# Designing a minibinder against a Klebsiella pneumoniae plasmid recombination protein

The target is a plasmid recombination protein from Klebsiella pneumoniae.

Target sequence: MLYGKNLDEVEKLAYEYHENTKLTDKNGKEKKLRSDANILLAGVVSLNRENEDIWDEYKNDAIAFLSNKYGKKLVSVIEHTDEANPHFHFYVIQEPGKRFDLI

Starting binder sequence: SNFFILIIVPIGKFRFGIKLYFIKKKDLRKEIEKFENEEPEGYDLDEKEQYKEAKKLLKEKIKEVEEDEDYKFAAEELKENLKEVEEAEKELNQ

Here is the predicted structure of the unmutated complex.
């Protein structure tokens, strides 16, 4: 909804991270990521519905913070303003070749 | 269920509650759909109550990540976040 890649594209990027990442063990040998490795960081920022009148400003400040923190690794932001608490979901992909240690 | 952590960011005009989820390759599409359909709590109800809950969750998560090889990399940052939350809480109470 807001900007970046759709969920199909996010899924593809997460699989590509897994497929294109090997880590070097203590013996200098490259190993594939485990089949149960983390490959996607997802997040949510939300505001109680009682405060929805400030959602646009709150949202923009939060997105600016996330953009500064994750840079181009922040690949998708999807807003939800239905009947529940307003919120957005965001998705972060690790650079291929690196351990998944995003926080 | 996904492993998650909570971060409170006391920067700028607002204080943000951010829930982060670590999603594995297995059943990735299903996990994304489940995450997208979740009805999240707001973390702006009461700055005092928000800080109280955030500190509790951070302390629990710090203990949890310290004992998990997959997530122990997060321990130092969570400890710094807890310190930032405690500092911001003191300013709120002035």
């Amino acid at each position: 909804m807001l900007y970046g890649k759709n969920l199909d594209e996010v899924e593809k990027l997460a699989y590509e991270y897994h497929e294109n990442t090997k880590l070097t063990d203590k013996n200098g040998k490259e190993k594939k990521l485990r089949s149960d490795a983390n490959i996607l960081l997802a997040g949510v920022v939300s505001l109680n519905r009682e405060n929805e009148d400030i959602w646009d400003e709150y949202k923009n400040d939060a997105i600016a913070f996330l953009s500064n923190k994750y840079g181009k690794k922040l690949v998708s932001v999807i807003e939800h303003t239905d009947e529940a608490n307003p919120h957005f979901h965001f998705y972060v992909i690790q650079e291929p070749g690196k351990r998944f240690d995003l926080i | 269920s996904n492993f998650f952590i909570l971060i409170i960011v006391p920067i700028g005009k607002f204080r943000f509650g951010i829930k982060l989820y670590f999603i594995k390759k297995k059943d990735l599409r299903k996990e994304i759909e489940k995450f997208e359909n979740e009805e999240p709590e707001g973390y702006d109800l009461d700055e005092k109550e928000q800080y109280k809950e955030a500190k509790k969750l951070l302390k629990e998560k710090i203990k949890e990540v310290e004992e998990d090889e997959d997530y122990k990399f997060a321990a130092e940052e969570l400890k710094e976040n807890l310190k930032e939350v405690e500092e911001a809480e003191k300013e709120l109470n002035q």

All structures and binding effects described here are computational predictions, not measurements.

## The paired strand

The first trial changes the starting binder's Tyr21 to Arg, Phe22 to Arg, Ile23 to Phe and Leu45 to Phe. Tyr21 and Ile23 hydrogen-bond through their backbones to the target's Ile39–Ala42 strand, Phe22 rests against target Leu41 and Phe100, and Leu45, in a loop, has no lasting contact. Together the changes are expected to weaken the complex. The strand pairing survives, but Arg22 leaves its hydrophobic partners for target Asn38 and Leu102, a plausible cost. The starting design remains the baseline, the best design so far.

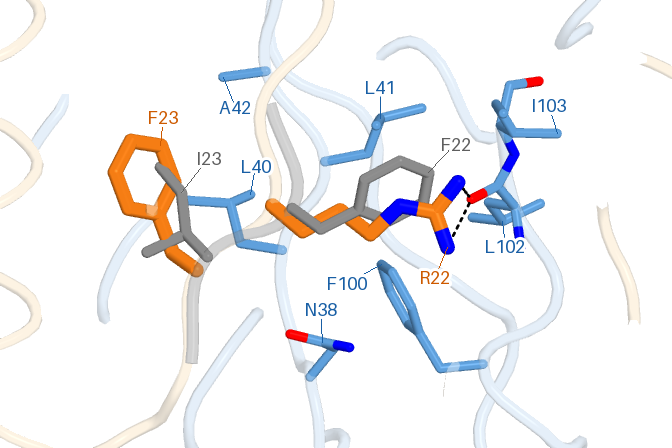
Binder Ile23 to Phe and Phe22 to Arg near target Leu40, Leu41 and Phe100, with old side chains gray, new ones orange and target residues blue. These views use one predicted model apiece and draw its polar contacts as dashes; some don't hold up in repeat predictions, and the text doesn't count them.

The next trial changes binder Phe16 to His, Ile18 to Leu, Leu20 to Ala and Glu77 to Gly. The strand residues cover a largely hydrophobic surface of the target: Phe16 meets Tyr58 and Ala62, Ile18 meets Val45, Phe65 and Phe90, and Leu20 meets Leu41, Phe90 and Ile103. Glu77 forms a salt bridge with target Lys69. The predicted verdict is impaired binding. His16 loses Ala62, Leu18 loses Phe65, Ala20 retains only Leu41, and the salt bridge disappears. Reduced hydrophobic burial is the likely cause.

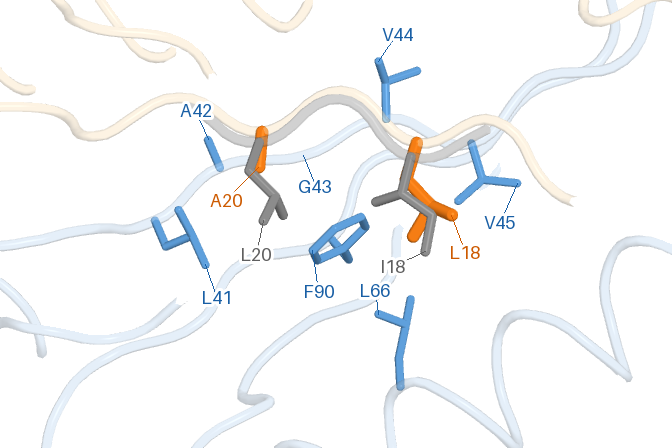
Binder Leu20 to Ala and Ile18 to Leu, with target Leu41, Val45 and Phe90.

Binder Lys19, which both touches target Val44 and pairs with its backbone, is then changed to Ser. The variant keeps about the same predicted affinity and is not retained. Ser19 gives up the side-chain contact but preserves the hydrogen bonding, suggesting that this position serves mainly through its backbone.

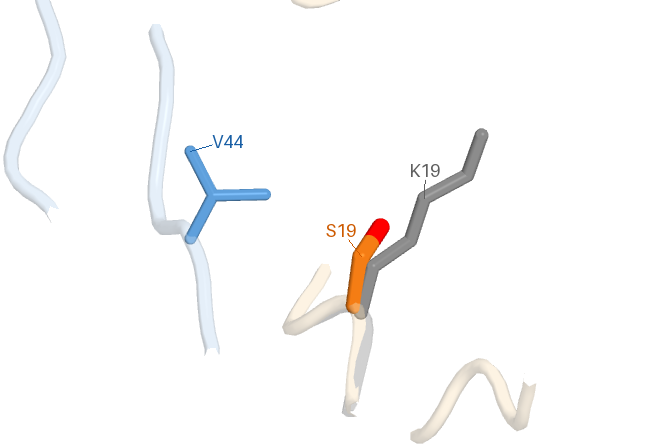
Binder Lys19 to Ser beside target Val44.

Binder Arg15 to Ile, Tyr21 to Ala, Ile23 to Leu and Glu77 to Met follow together. Arg15 grazes target Tyr58, Tyr21 pairs with target Ala42, Ile23 covers target Leu40 and Ala42, and Glu77 bridges to target Lys69. Computed affinity afterwards stands below that of the baseline. Ile15 gains a backbone hydrogen bond to Tyr58, but Leu23 no longer reaches Ala42 and Met77 cannot form the salt bridge. Poorer coverage of the target strand may contribute, although no change is isolated.

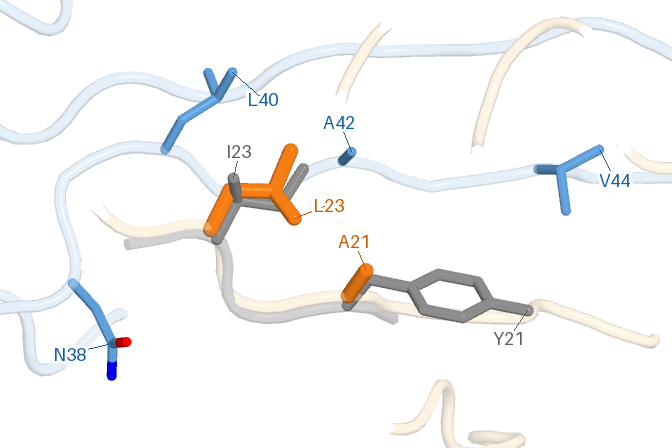
Binder Ile23 to Leu and Tyr21 to Ala along target Leu40, Ala42 and Val44.

The following trial changes binder Phe14 to Trp, Leu20 to Ile, Ile23 to Gln and Tyr71 to Thr. Phe14 lies against target Ile54, Glu57, Tyr58 and Asp61, Leu20 and Ile23 sit on hydrophobic target surfaces, and Tyr71 hydrogen-bonds to target Asn38. This variant is predicted to come out behind the baseline. Trp14 keeps its neighbours and adds a hydrogen bond to Asp61. However, Ile20 loses target Phe90 and Ile103, Gln23 loses target Ala42, and Thr71 loses Asn38, which together probably outweigh that gain.

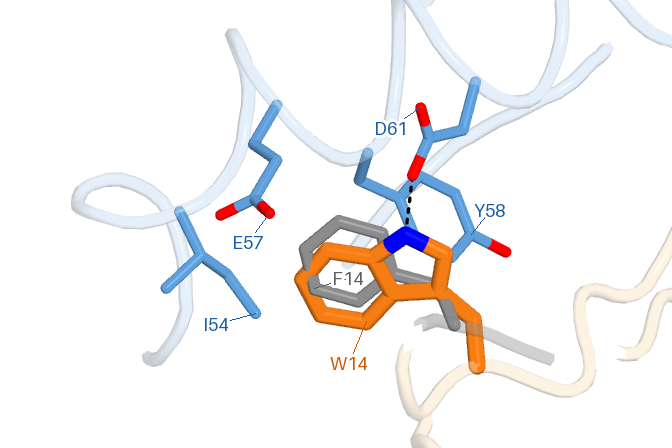
Binder Phe14 to Trp against target Ile54, Glu57, Tyr58 and Asp61.

## The first helix and its adjoining loops

Binder Arg29 to Asn, Pro40 to Phe, Asp44 to Leu and Leu45 to Trp make up the next trial. Arg29 forms salt bridges with target Asp8 and Glu11, Pro40 sits against target Val44, Ser46 and His87, and Asp44 hydrogen-bonds to target Asn48 and Asn51, while Leu45 has no regular partner. The variant probably binds about equally well, by the prediction, so the baseline stays. Those salt bridges and hydrogen bonds vanish, while Leu44 reaches target Ile54 and Tyr58 and Phe40 meets target His89. New nonpolar contact may offset the polar losses.

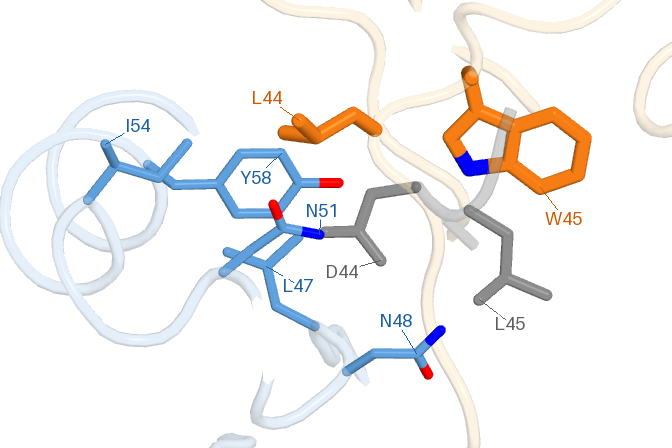
Binder Asp44 to Leu and Leu45 to Trp near target Asn48, Asn51, Ile54 and Tyr58.

Another trial changes binder Phe14 to His, Lys26 to Leu, Leu28 to Arg and Glu36 to Asp. Phe14 leans on the target helix around Tyr58, Lys26 brushes target Ser35, Leu28 nestles against target Glu11, Tyr15 and Leu40, and Glu36 hydrogen-bonds to target His80, His89 and Tyr91. The combination is expected to weaken the complex greatly. His14 and Arg28 both lose stable contact with the target, and the shorter Asp36 reaches His89 only through its backbone. Losing hydrophobic anchors at separate sites could explain the size of the drop.

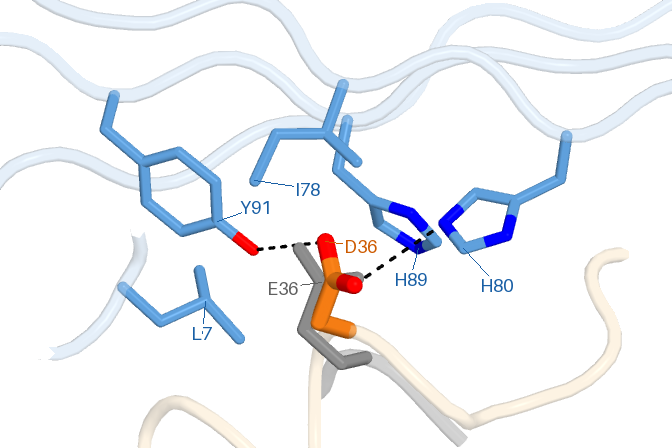
Binder Glu36 to Asp among target His80, His89 and Tyr91.

## The strand and its surroundings

Next, binder Ile11 changes to Ser, and Tyr21, Ile23 and Tyr43 each change to Phe. Ile11 has no persistent target contact, Tyr21 and Ile23 pair with the target strand, and Tyr43 only skims target Ser46 and Tyr58. The computed verdict is improved binding, and all these changes enter the baseline. Phe23 still covers target Leu40 and Ala42, while Phe43 gains backbone hydrogen bonding with target Asn48. A better-seated loop may help, but credit cannot be assigned: Phe23 and that backbone bond also appeared in the unfavorable first trial.

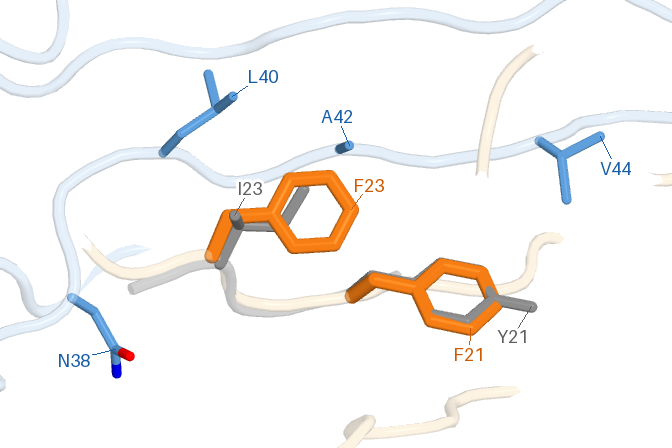
Binder Ile23 to Phe and Tyr21 to Phe over target Leu40, Ala42 and Val44.

On this baseline, binder Ile18 changes to Asn, Ile32 to Glu, Glu36 to Tyr and Gly42 to Tyr. Ile18 touches target Val45, Phe65 and Phe90, Ile32 touches target Leu7, Leu40 and Tyr91, Glu36 bonds to target His80, His89 and Tyr91, and Gly42 lightly meets the target loop around Asn48. The variant loses a great deal of predicted affinity. Tyr42 gains loop contacts, but Asn18 loses both aromatic partners, Glu32 brings a negative charge near target Glu11, and Tyr36 forfeits the hydrogen bonds. Mismatched chemistry at several sites is the likely reason.

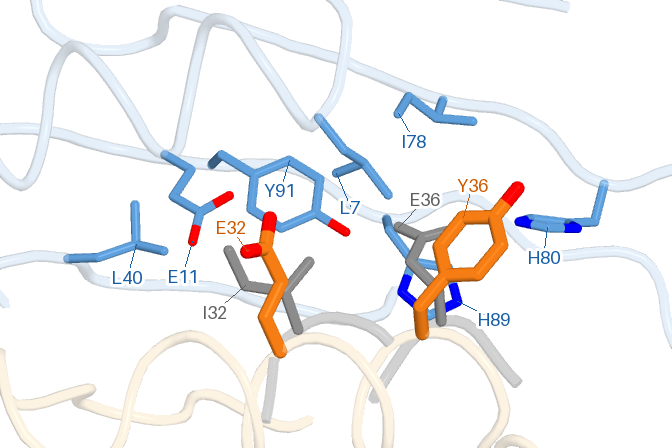
Binder Glu36 to Tyr and Ile32 to Glu near target Leu7, Glu11, His80, His89 and Tyr91.

Binder Ile18 to Phe, Phe23 to Leu, Gly42 to Asn and Leu78 to Ile come next. Ile18 and Gly42 sit as just described, Phe23 spans target Leu40 and Ala42, and Leu78 touches target Ile103. Modelled affinity falls below the baseline's. Phe18 adds target Leu66, Asn42 hydrogen-bonds to target Asn85, and Ile78 keeps Ile103, but Leu23 again misses Ala42. That gap, or crowding by the larger Phe18, may be responsible.

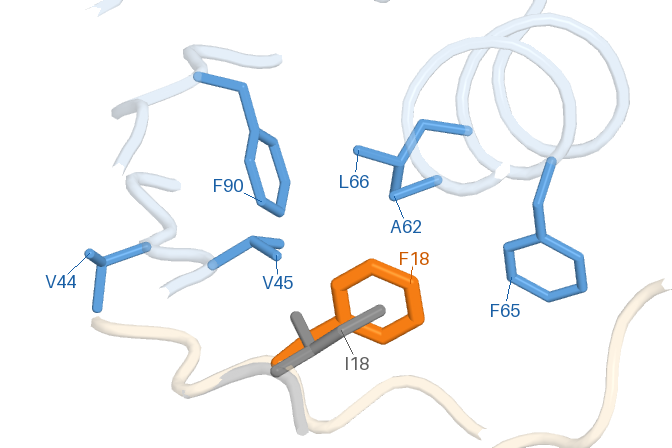
Binder Ile18 to Phe among target Val45, Phe65, Leu66 and Phe90.

Just beyond the strand, binder Lys24 hydrogen-bonds to target Asn38 and the backbone of target Asp36. Changing it to Arg is predicted to come out level with the baseline, which stays. Arg24 forms a salt bridge with Asp36 but also approaches target Arg34, so attraction and repulsion may cancel.

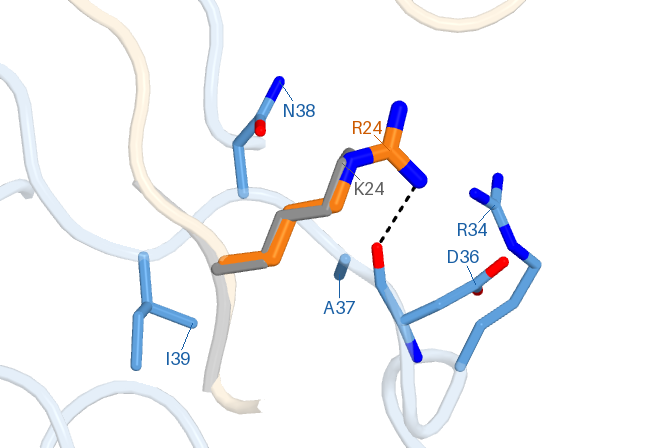
Binder Lys24 to Arg beside target Arg34, Asp36 and Asn38.

Binder Phe16, now lying against target Tyr58, Asp61 and Ala62, is then changed alone to Asp. The variant is predicted to bind worse and is set aside. Asp16 hydrogen-bonds to Tyr58 but loses the ring's packing. A small acidic group beside Asp61 appears to be a poor substitute for an aromatic surface.

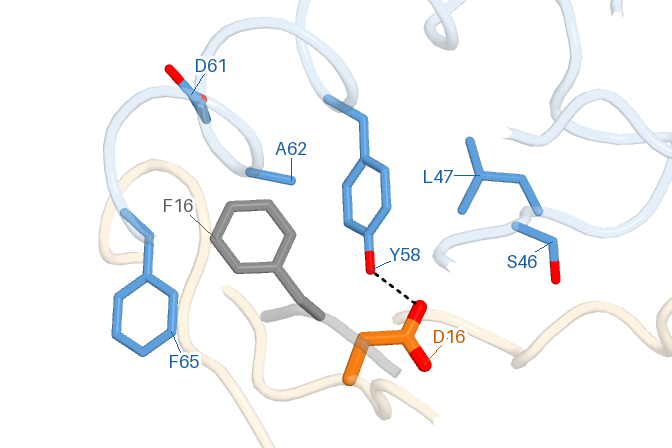
Binder Phe16 to Asp near target Tyr58, Asp61 and Ala62.

## The rim and the sheet face

Binder Leu45, which in this baseline touches target Leu47 and Tyr58, is changed to Pro. This is expected to strengthen the complex, and Pro45 is carried forward. Proline itself hardly contacts the target, but earlier in the loop binder Glu39 now meets target Ala84, and the backbone of binder Glu41 bonds to target Asn85 instead of Ser46. Proline's restricted backbone may hold the loop in a favorable shape.

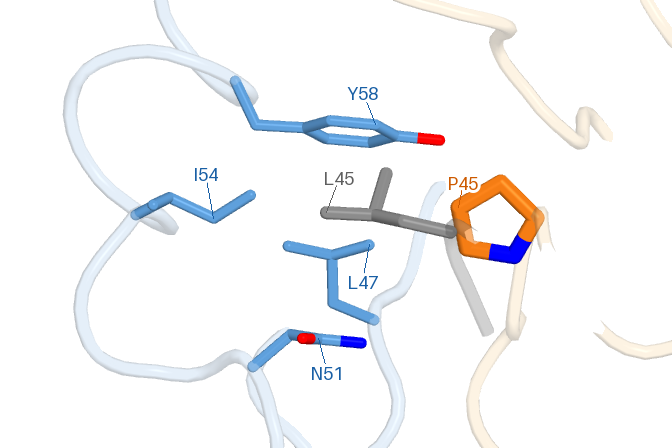
Binder Leu45 to Pro near target Leu47, Asn51 and Tyr58.

In the binder's third helix, Glu77 forms a salt bridge with target Lys69 and touches target Ile103. With Glu77 changed to Asp, the predicted verdict is essentially no change, and Glu stays. The shorter side chain loses the bridge and only grazes Ile103, suggesting that neither contact contributes much.

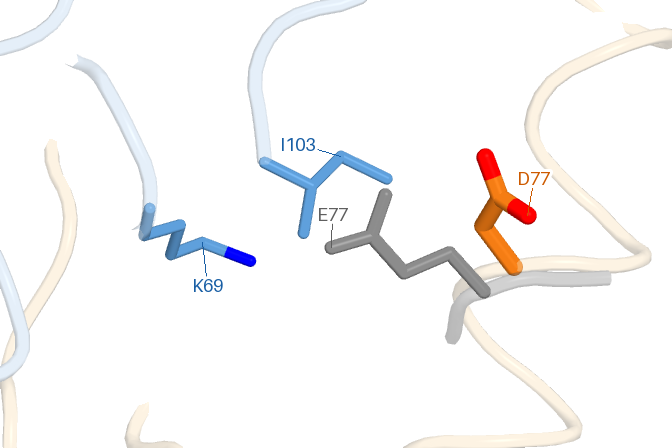
Binder Glu77 to Asp near target Lys69 and Ile103.

Binder Phe21, whose backbone pairs with target Ala42, is changed to Met. The variant roughly keeps its computed affinity and is not adopted. The pairing persists, so the aromatic ring seems dispensable here.

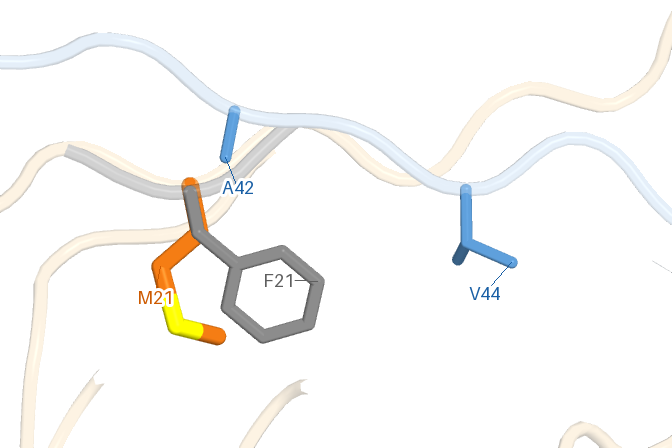
Binder Phe21 to Met beside target Ala42 and Val44.

A further trial changes binder Ile5 to Tyr, Leu20 to Trp, Phe35 to Thr and Asp70 to Tyr. Ile5 skims target Ile103, Leu20 meets target Leu41, Phe90 and Ile103, Phe35 covers target Ala42 to Val44, His89 and Tyr91, and Asp70 bridges to target Arg34. Predicted affinity stands below the baseline's. Trp20 gains a hydrogen bond to target Tyr70 but loses Phe90 and Ile103, Thr35 leaves the sheet largely uncovered, and the salt bridge goes. Lost hydrophobic packing is again a likely cause.

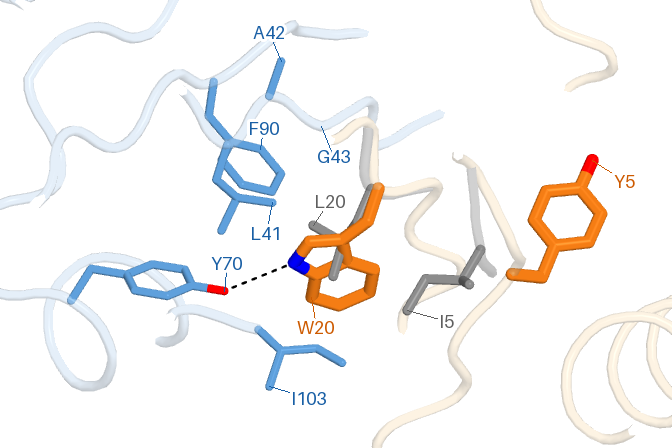
Binder Leu20 to Trp and Ile5 to Tyr near target Leu41, Tyr70, Phe90 and Ile103.

## What the target asks of a binder

The best design carries Ile11 to Ser, Tyr21 to Phe, Ile23 to Phe, Tyr43 to Phe and Leu45 to Pro. It is predicted to bind far better than the starting design, with a confidently modelled interface.

Final binder sequence: SNFFILIIVPSGKFRFGIKLFFFKKKDLRKEIEKFENEEPEGFDPDEKEQYKEAKKLLKEKIKEVEEDEDYKFAAEELKENLKEVEEAEKELNQ

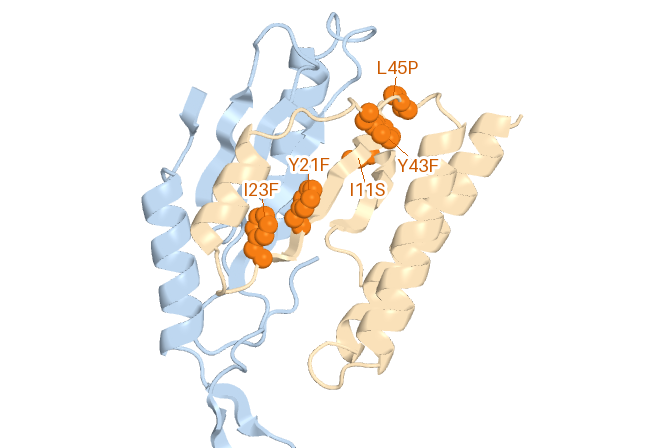
The final complex, with the target pale blue, the binder pale orange and side chains that differ from the start as orange spheres.

The predictions favor a binder strand whose backbone, at positions 19, 21 and 23, pairs with the target's Ile39–Val44 stretch. Binder positions 19 and 21 accept other side chains, whereas 16 prefers Phe over Asp against target Tyr58 and Ala62. Evidence from combined changes also supports binder Phe14 on that helix, Ile18 and Leu20 against target Phe90, and a residue at 23 that covers both target Leu40 and Ala42.

The binder's first helix appears to need hydrophobic residues at 28, 32 and 35, with Glu36 reaching target His80, His89 and Tyr91. The loop after it is favored with Pro45. At the rim, gaining a salt bridge at binder position 24 or losing one at 77 makes little predicted difference. The changes to avoid are small or polar replacements for the hydrophobic anchors, acidic groups beside target Glu11 or Asp61, and larger side chains that gain a hydrogen bond at the expense of existing packing.